Client: My target is a bacterial lipoyl synthase: MTRDDLPDGGAGAFAAVIHSVRAANEGVSIEVLIPDFRGDLELLNVVLKARPDVLNHNLETVRRLYTAARPQSDYERSLSVLRHASKQGCVTKTGIMVGLGERWDELEDLFADVARAGCSMMTIGQYLRPSEQHLPVDRFYTPDEFAMLRSSAEKAGVSHVESGPLVRSSYHAARQVKHATRER

My starting design is a 67-residue minibinder: DEPDIIVKDEEEIKPIKLPRKKGKKLSVTIEAADDDEEIEEPEEGTVIIVLKLDGKPFLIPVKVEEQ

Predicted complex (target, then binder):
């Protein structure tokens, strides 16, 4: 999510941390997980000029569900982040969570969009409800279904796919899984 | 066993040395936390970098993996 309390949405902070980590940690591989910067490609360029090894921006869900799940976001805007970063020569990664009510054909459309944007890495995980103020879980996918999703994304042209119920692409998503497991 | 929280002021970002075993390569993932997120116990392998911008903390979790 873009940091609205910062004039540059946090782009400068991302770049500064990338530079600081690289300067002190020889040979480090750096992935950065960024918001969409409200479509401001100049802010995205600030981060890209710091030369992360992987630029990660999560699509989260299929186009149809964006209004309900991500009212401050835009599916096409998030694709434009991945497309721009890929065009600039950066390896790009995205992630989604399934079980929000999407249809299989919508997931196939999303995989095609990801591949067409030039994005080569993807994570597919199970949506778990963070709070009662969030959308309910529509369904839980089985391990076999996650394997089928992996295969579908690979067939669409995404080179590296991680697909499974506990797969997460962010610090926040990993914490949500840990919290839910602990409370069961 | 968990890495320390590293606090940086906004104007001077010095090189940030991350924990690693001798001879191991590091892979890191850098993300910004939400502006109202509380830091409890960072996940194992995570360093929280705190930048103070206009008197407010800007939290940057850095997940560190060895290869």
């Amino acid at each position: 999510m873009t940091r609205d309390d910062l004039p540059d949405g946090g782009a400068g902070a991302f770049a500064a941390v990338i530079h600081s980590v690289r300067a002190a940690n020889e040979g480090v591989s750096i992935e950065v997980l960024i918001p969409d910067f409200r479509g401001d490609l100049e802010l995205l360029n600030v981060v890209l000029k710091a030369r992360p090894d992987v630029l990660n921006h999560n699509l989260e869900t299929v186009r149809r569900l964006y209004t309900a799940a991500r009212p401050q976001s835009d599916y096409e805007r998030s694709l434009s982040v991945l497309r721009h970063a890929s065009k600039q020569g950066c390896v790009t990664k995205t992630g989604i969570m399934v079980g929000l009510g999407e249809r299989w054909d919508e997931l196939e459309d999303l995989f095609a969009d990801v591949a067409r944007a030039g994005c080569s890495m993807m994570t597919i995980g199970q949506y778990l409800r963070p709070s009662e103020q969030h959308l309910p879980v529509d369904r839980f996918y089985t391990p076999d279904e996650f394997a089928m999703l992996r295969s579908s994304a690979e067939k669409a042209g995404v080179s590296h796919v991680e697909s499974g119920p506990l797969v997460r692409s962010s610090y926040h998503a990993a914490r949500q899984v840990k919290h839910a497991t602990r409370e069961r | 066993d968990e890495p320390d929280i590293i606090v940086k002021d906004e104007e001077e970002i010095k090189p940030i040395k991350l924990p690693r075993k001798k001879g191991k390569k590091l892979s890191v993932t850098i993300e910004a936390a939400d502006d109202d997120e509380e830091i409890e116990e960072p996940e194992e392998g995570t360093v929280i970098i705190v930048l103070k911008l206009d008197g407010k903390p800007f939290l940057i979790p850095v997940k560190v993996e060895e290869q």

How does it sit?

Consultant: Every structure and binding effect here is predicted by computation, not measured. The binder's second strand pairs with the target strand running from S29 to L33, and binder I30 rests among target F14, V17, I18, I30 and V32. Binder loop residues 13 to 20 follow the target helix bearing S20 and A24. On another helix, target R175 forms a salt bridge with binder E37. This design is our first baseline.

Client: What happens with E31P?

Consultant: Binder E31 lies against target L33, S170 and Y171, and hydrogen-bonds to the Y171 backbone. Predicted affinity falls with this swap. Proline only grazes target F14 and L33, and binder E37 loses its salt bridge. The ring probably lacks the reach and polar tip that glutamate uses here.

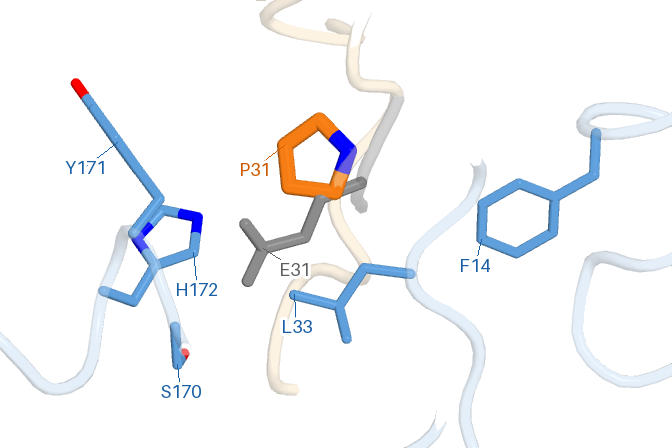
E31P near target L33, S170 and Y171, with the old side chain gray, the new one orange and target residues blue. Throughout, dashed lines are the polar contacts of just the one model drawn; the text follows the consensus of the predictions, so the two can differ.

Client: And K14R+I16S+K25L?

Consultant: K14 and I16 make backbone hydrogen bonds to target S20. I16 also leans on S20 and bonds to target N25, while K25 skims target G27. The mutant underperforms badly in silico, with no reliable binding arrangement. Losing isoleucine's bulk may loosen the loop, but the three swaps can't be separated.

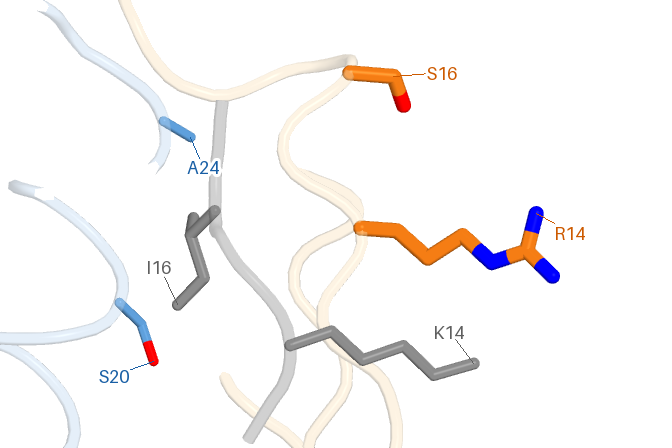
I16S and K14R overlaid on the baseline pose, near target S20 and A24.

Client: How about L26P+F58M+P61M?

Consultant: L26 touches target N25 and V28 and pairs with the S29 backbone. F58 covers target R3, L6 and A13, and P61 brushes Y171. Together the swaps are predicted to strengthen binding, so this becomes the baseline. P26 keeps the backbone pairing, M58 meets target R3, G10, A13 and F14, and M61 settles against Y171. Flexible methionines may fit this surface more closely, though no single swap can take the credit.

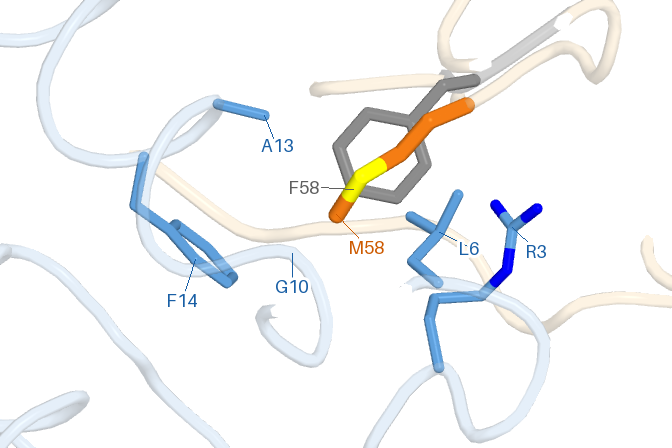
F58M among target R3, L6, G10, A13 and F14.

Client: What does L18P+P26V+T29E do?

Consultant: L18 sits on target V21 and N25, with a backbone hydrogen bond to N25. P26 contacts target V28 and S29, and T29 lightly touches target E31. Predicted affinity falls sharply, and no dependable pose emerges. Proline has no backbone NH to donate, and the new glutamate could repel target E31; either might contribute.

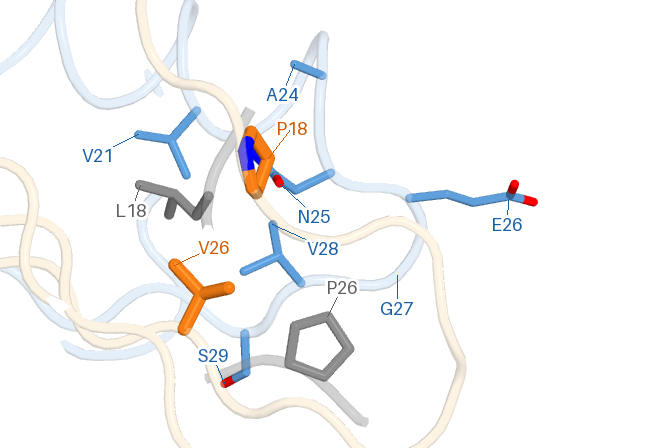
P26V and L18P overlaid on the baseline pose, near target V21, N25, V28 and S29.

Client: Where does I30T+E43D+I60L land?

Consultant: Binder I30 nestles against target V17, I18, I30 and V32. E43 forms salt bridges with target R175 and K178, and I60 touches F14 and V17. This combination is predicted to destabilize the complex severely, leaving its placement uncertain. A smaller, polar threonine in that greasy patch is a plausible cause, though it isn't tested alone.

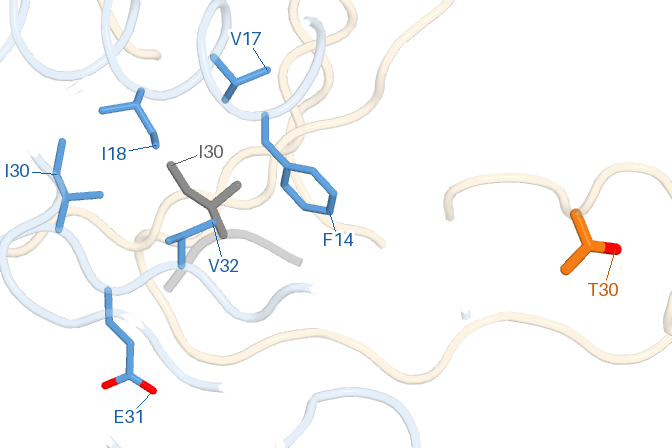
I30T overlaid on the baseline pose, among target F14, V17, I18, I30 and V32.

Client: What about I48L by itself?

Consultant: I48, on the binder's third strand, has no consistent contact with the target. Predicted affinity is essentially unchanged, and the baseline stays. Leucine makes no lasting contact either, so trading these similar side chains seems to matter little here.

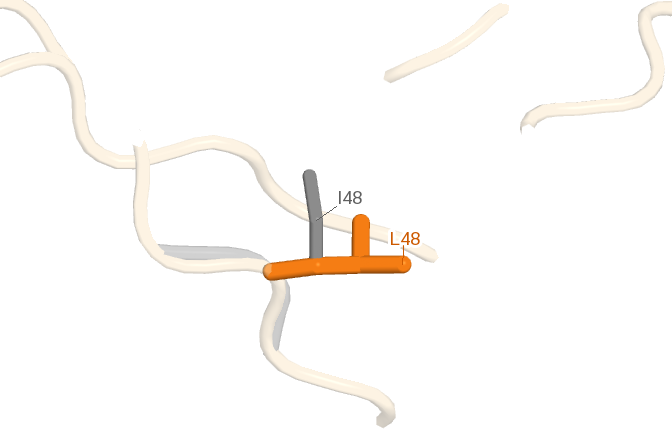
I48L, with no target residue close enough to show.

Client: How does I16T+P26N+I60W fare?

Consultant: I16 lies on target S20, with backbone bonds to S20 and N25. P26 rests on target V28, and I60 on F14 and V17. The mutant underperforms by a wide margin in silico. T16 adds a hydrogen bond to S20 and W60 reaches target A13, but positions 16 and 26 lose their packing, and binder I49 leaves V17. Bulky tryptophan may displace its neighbours, and the extra polar bond evidently doesn't compensate.

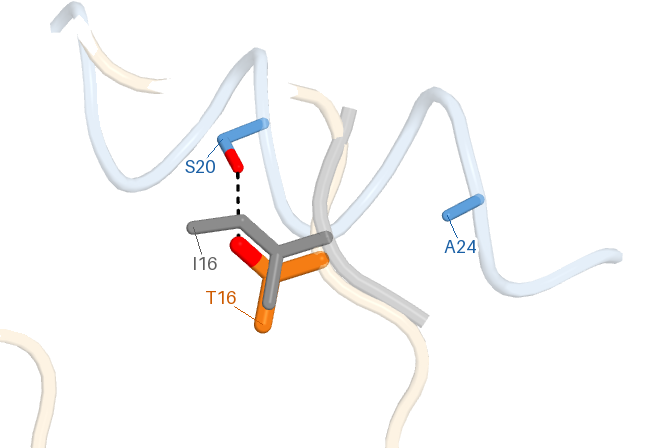
I16T beside target S20 and A24.

Client: And A32M+I48L+K63V?

Consultant: A32 touches target F14, while I48 and K63 have no regular partner on the target. Predicted affinity rises, making this the new baseline. M32 spans target R3, G10 and F14, L48 now meets Y171, and V63 stays clear. Binder I30 also regains a contact with F14. Methionine plausibly fills space that alanine leaves empty. I48L alone is neutral, but its share in this combination is unknown.

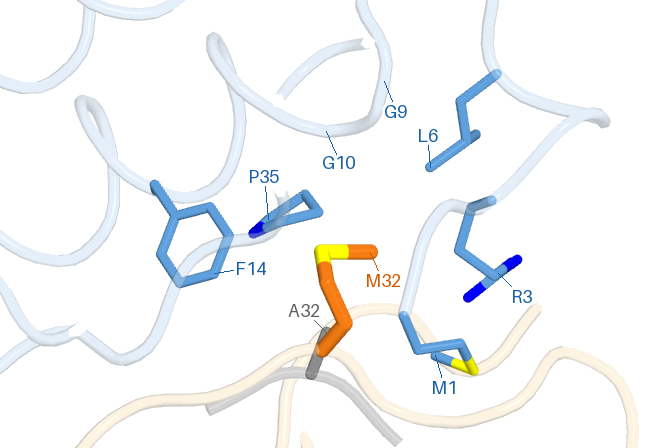
A32M near target M1, R3, G10 and F14.

Client: What comes of K25Y+E43Q+L59I?

Consultant: In this baseline, K25 touches target G27, E43 only grazes K178, and L59 lies across A13, F14 and V17. These swaps are predicted to weaken binding. Y25 still touches G27 and Q43 picks up target Y171, but I59 loses its hold on the helix, and binder L48 and V62 come off Y171. That lost hydrophobic packing may outweigh the gain.

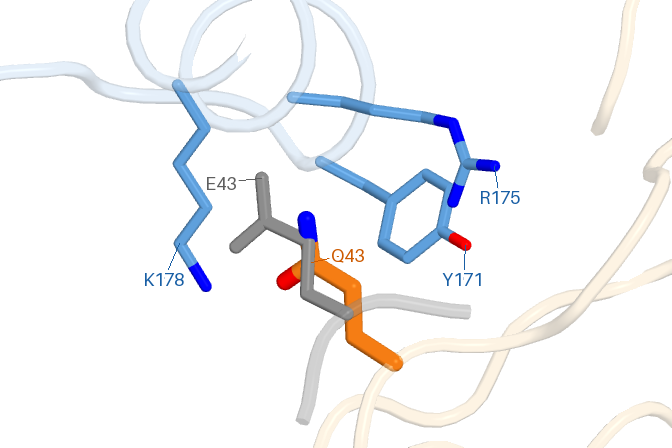
E43Q near target Y171, R175 and K178, with the old binder overlaid on the new pose.

Client: How about I30E+P42L+M61L?

Consultant: Binder I30 presses on target F14, V17 and V32, P42 skims K178, and M61 now sits on V17. Predicted affinity falls steeply, with no trustworthy pose. Burying a charge among nonpolar side chains is costly, so I30E is the likeliest cause, though the other swaps may contribute.

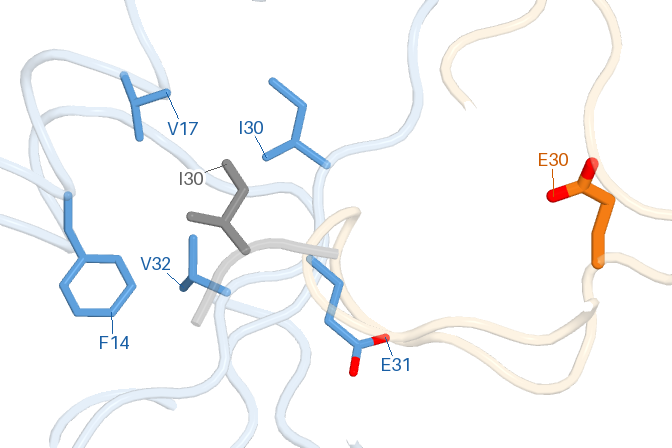
I30E overlaid on the baseline pose, among target F14, V17, I30 and V32.

Client: What would K14E+E31R+E40D do?

Consultant: K14 brushes target S20. Binder E31 contacts target L33 and S170 and hydrogen-bonds to Y171 and H172, while E40 bonds to Y171 and H179 and leans on R175. The mutant underperforms in silico. E14 still brushes S20, R31 touches L33 and Y171 without the hydrogen bonds, and D40 loses contact. The target's histidine-bearing helix seems to suit acidic side chains with glutamate's length.

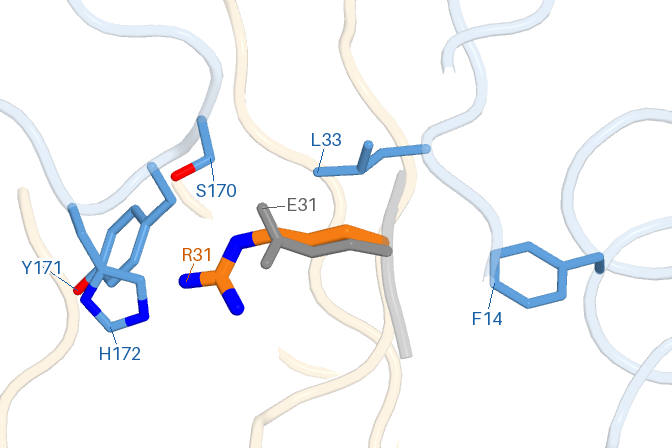
E31R near target L33, S170, Y171 and H172.

Client: And L53V alone?

Consultant: L53 has no persistent target contact in this baseline. The swap is predicted to destabilize the complex. Valine does reach target L6, but binder I30 loses V32, M32 loses G10, and A33 loses a backbone bond to R3. The smaller side chain may alter the binder's own packing and disturb the interface indirectly.

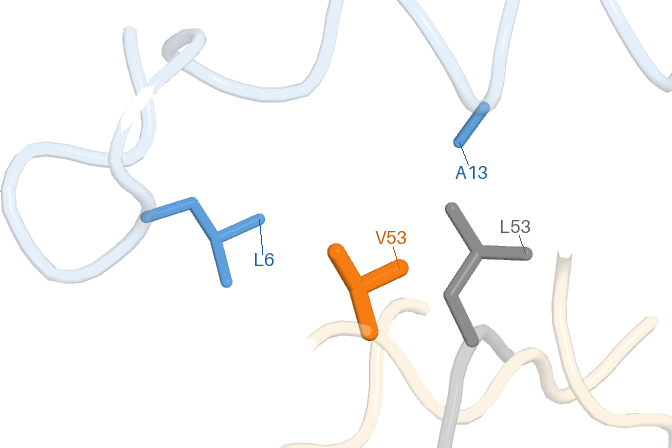
L53V near target L6 and A13, with the old binder overlaid on the new pose.

Client: What about K17R+M32K+E38F?

Consultant: K17 lightly touches target A24 and N25, M32 spans R3, G10 and F14, and E38 makes a backbone bond to R175. This set is predicted to weaken binding greatly, and the binder shifts. R17 remains peripheral, K32 just grazes F14, and F38 has no stable contact. Lysine probably sits poorly between nonpolar F14 and positive R3, although it isn't the only change.

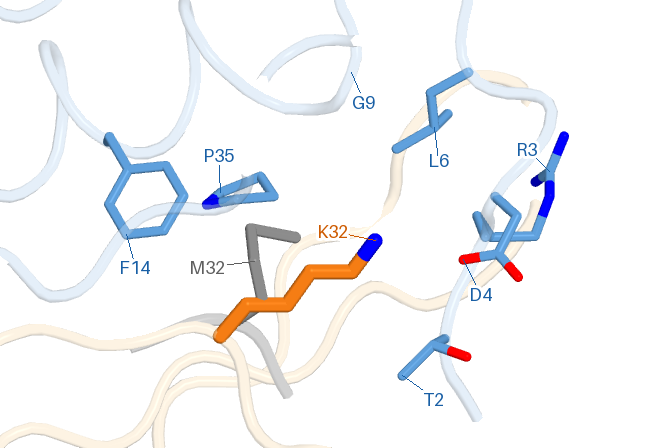
M32K near target R3, L6, G9 and F14.

Client: What does I30A do?

Consultant: Binder I30 fills the patch at target F14, V17 and V32, while its backbone pairs with target E31 and L33. Predicted affinity falls dramatically, and no credible pose remains. This swap isolates the position. Alanine could still make the backbone bonds, so the missing hydrophobic bulk is the probable cause, which also fits the threonine and glutamate mutants.

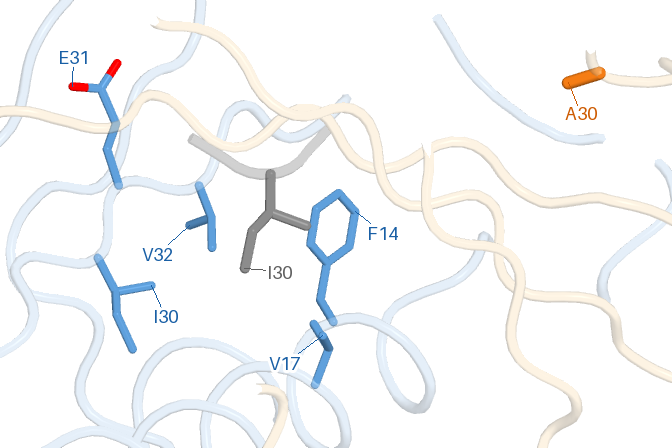
I30A overlaid on the baseline pose, among target F14, V17, I30 and V32.

Client: How does V64Q fare?

Consultant: V64, on the binder's fourth strand, makes no sustained contact with the target. The mutant outperforms the baseline in silico and replaces it. Glutamine makes no such contact either, so the interface doesn't explain the gain.

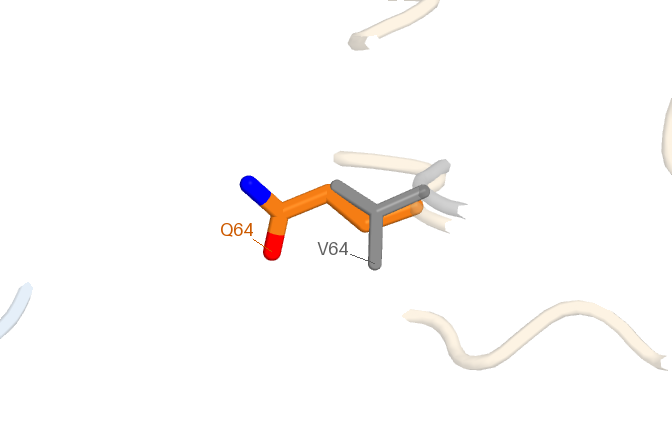
V64Q, with no target residue close enough to show.

Client: And L18V?

Consultant: L18 rests on target V21 and N25 and makes a backbone bond to N25. Predicted affinity holds about level, so the baseline stands. Valine gives up V21 but keeps both interactions with N25, suggesting that leucine's extra reach is dispensable.

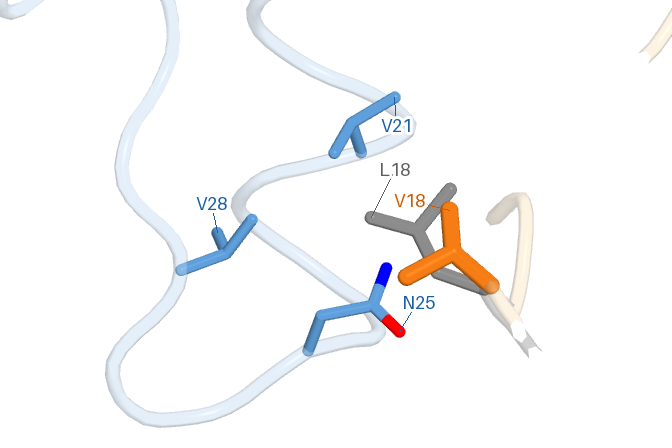
L18V near target V21, N25 and V28.

Client: What happens with D35M?

Consultant: Binder D35 lies against target R3, close to the like charge of target D5. The swap is predicted to leave binding much the same, and isn't carried forward. Methionine touches both residues. Removing the charge may relieve repulsion from D5 while forfeiting attraction to R3.

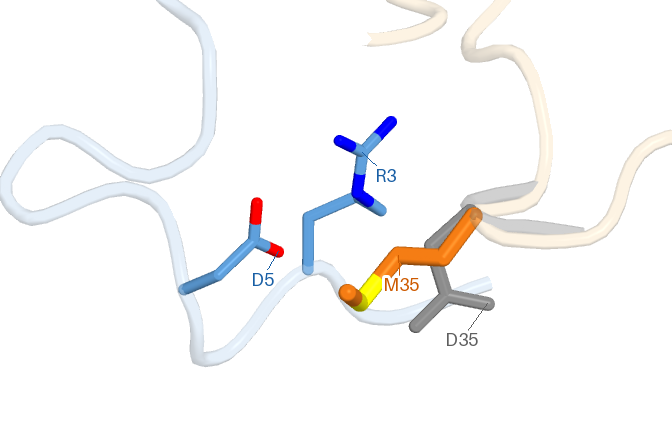
D35M beside target R3 and D5.

Client: Which design comes out best overall?

Consultant: The one carrying L26P+A32M+I48L+F58M+P61M+K63V+V64Q. It far outperforms the starting design in silico, and its interface is predicted with confidence.

Its sequence is: DEPDIIVKDEEEIKPIKLPRKKGKKPSVTIEMADDDEEIEEPEEGTVLIVLKLDGKPMLIMVVQEEQ

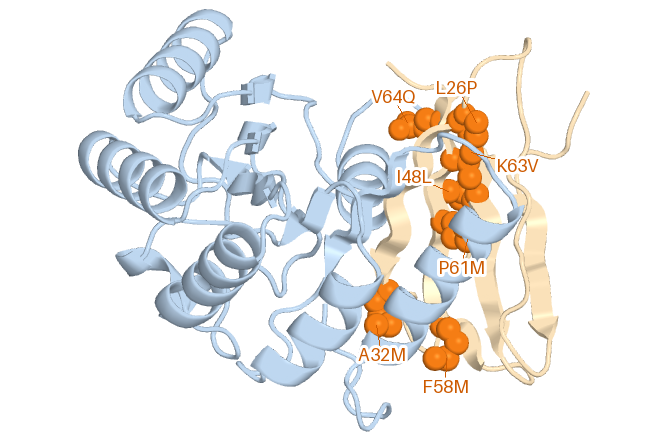
The final complex, with the target pale blue, the binder pale orange and side chains that differ from the start as orange spheres.

Client: So what does this target want from a binder?

Consultant: The predictions favor a strand paired with target residues S29 to L33, with a substantial hydrophobic side chain, here binder I30, against target F14, V17 and V32. That position has the clearest evidence. Mostly from combined swaps, they also favor methionine at binder 32, reaching target R3 and F14, and nonpolar L59 and M61 over V17.

On the flanks, they favor glutamates at binder 31, 37 and 40 facing the target helix from Y171 to H179, and a loop whose backbone bonds to target S20 and N25, with isoleucine at 16. Binder positions 18 and 35 tolerate at least valine and methionine, respectively.

They argue against small, polar or charged side chains at binder 30, proline at 31 and valine at 53, and less certainly against positive charges at 31 or 32. A new contact is no gain in predicted binding if it costs the packing around this hydrophobic patch.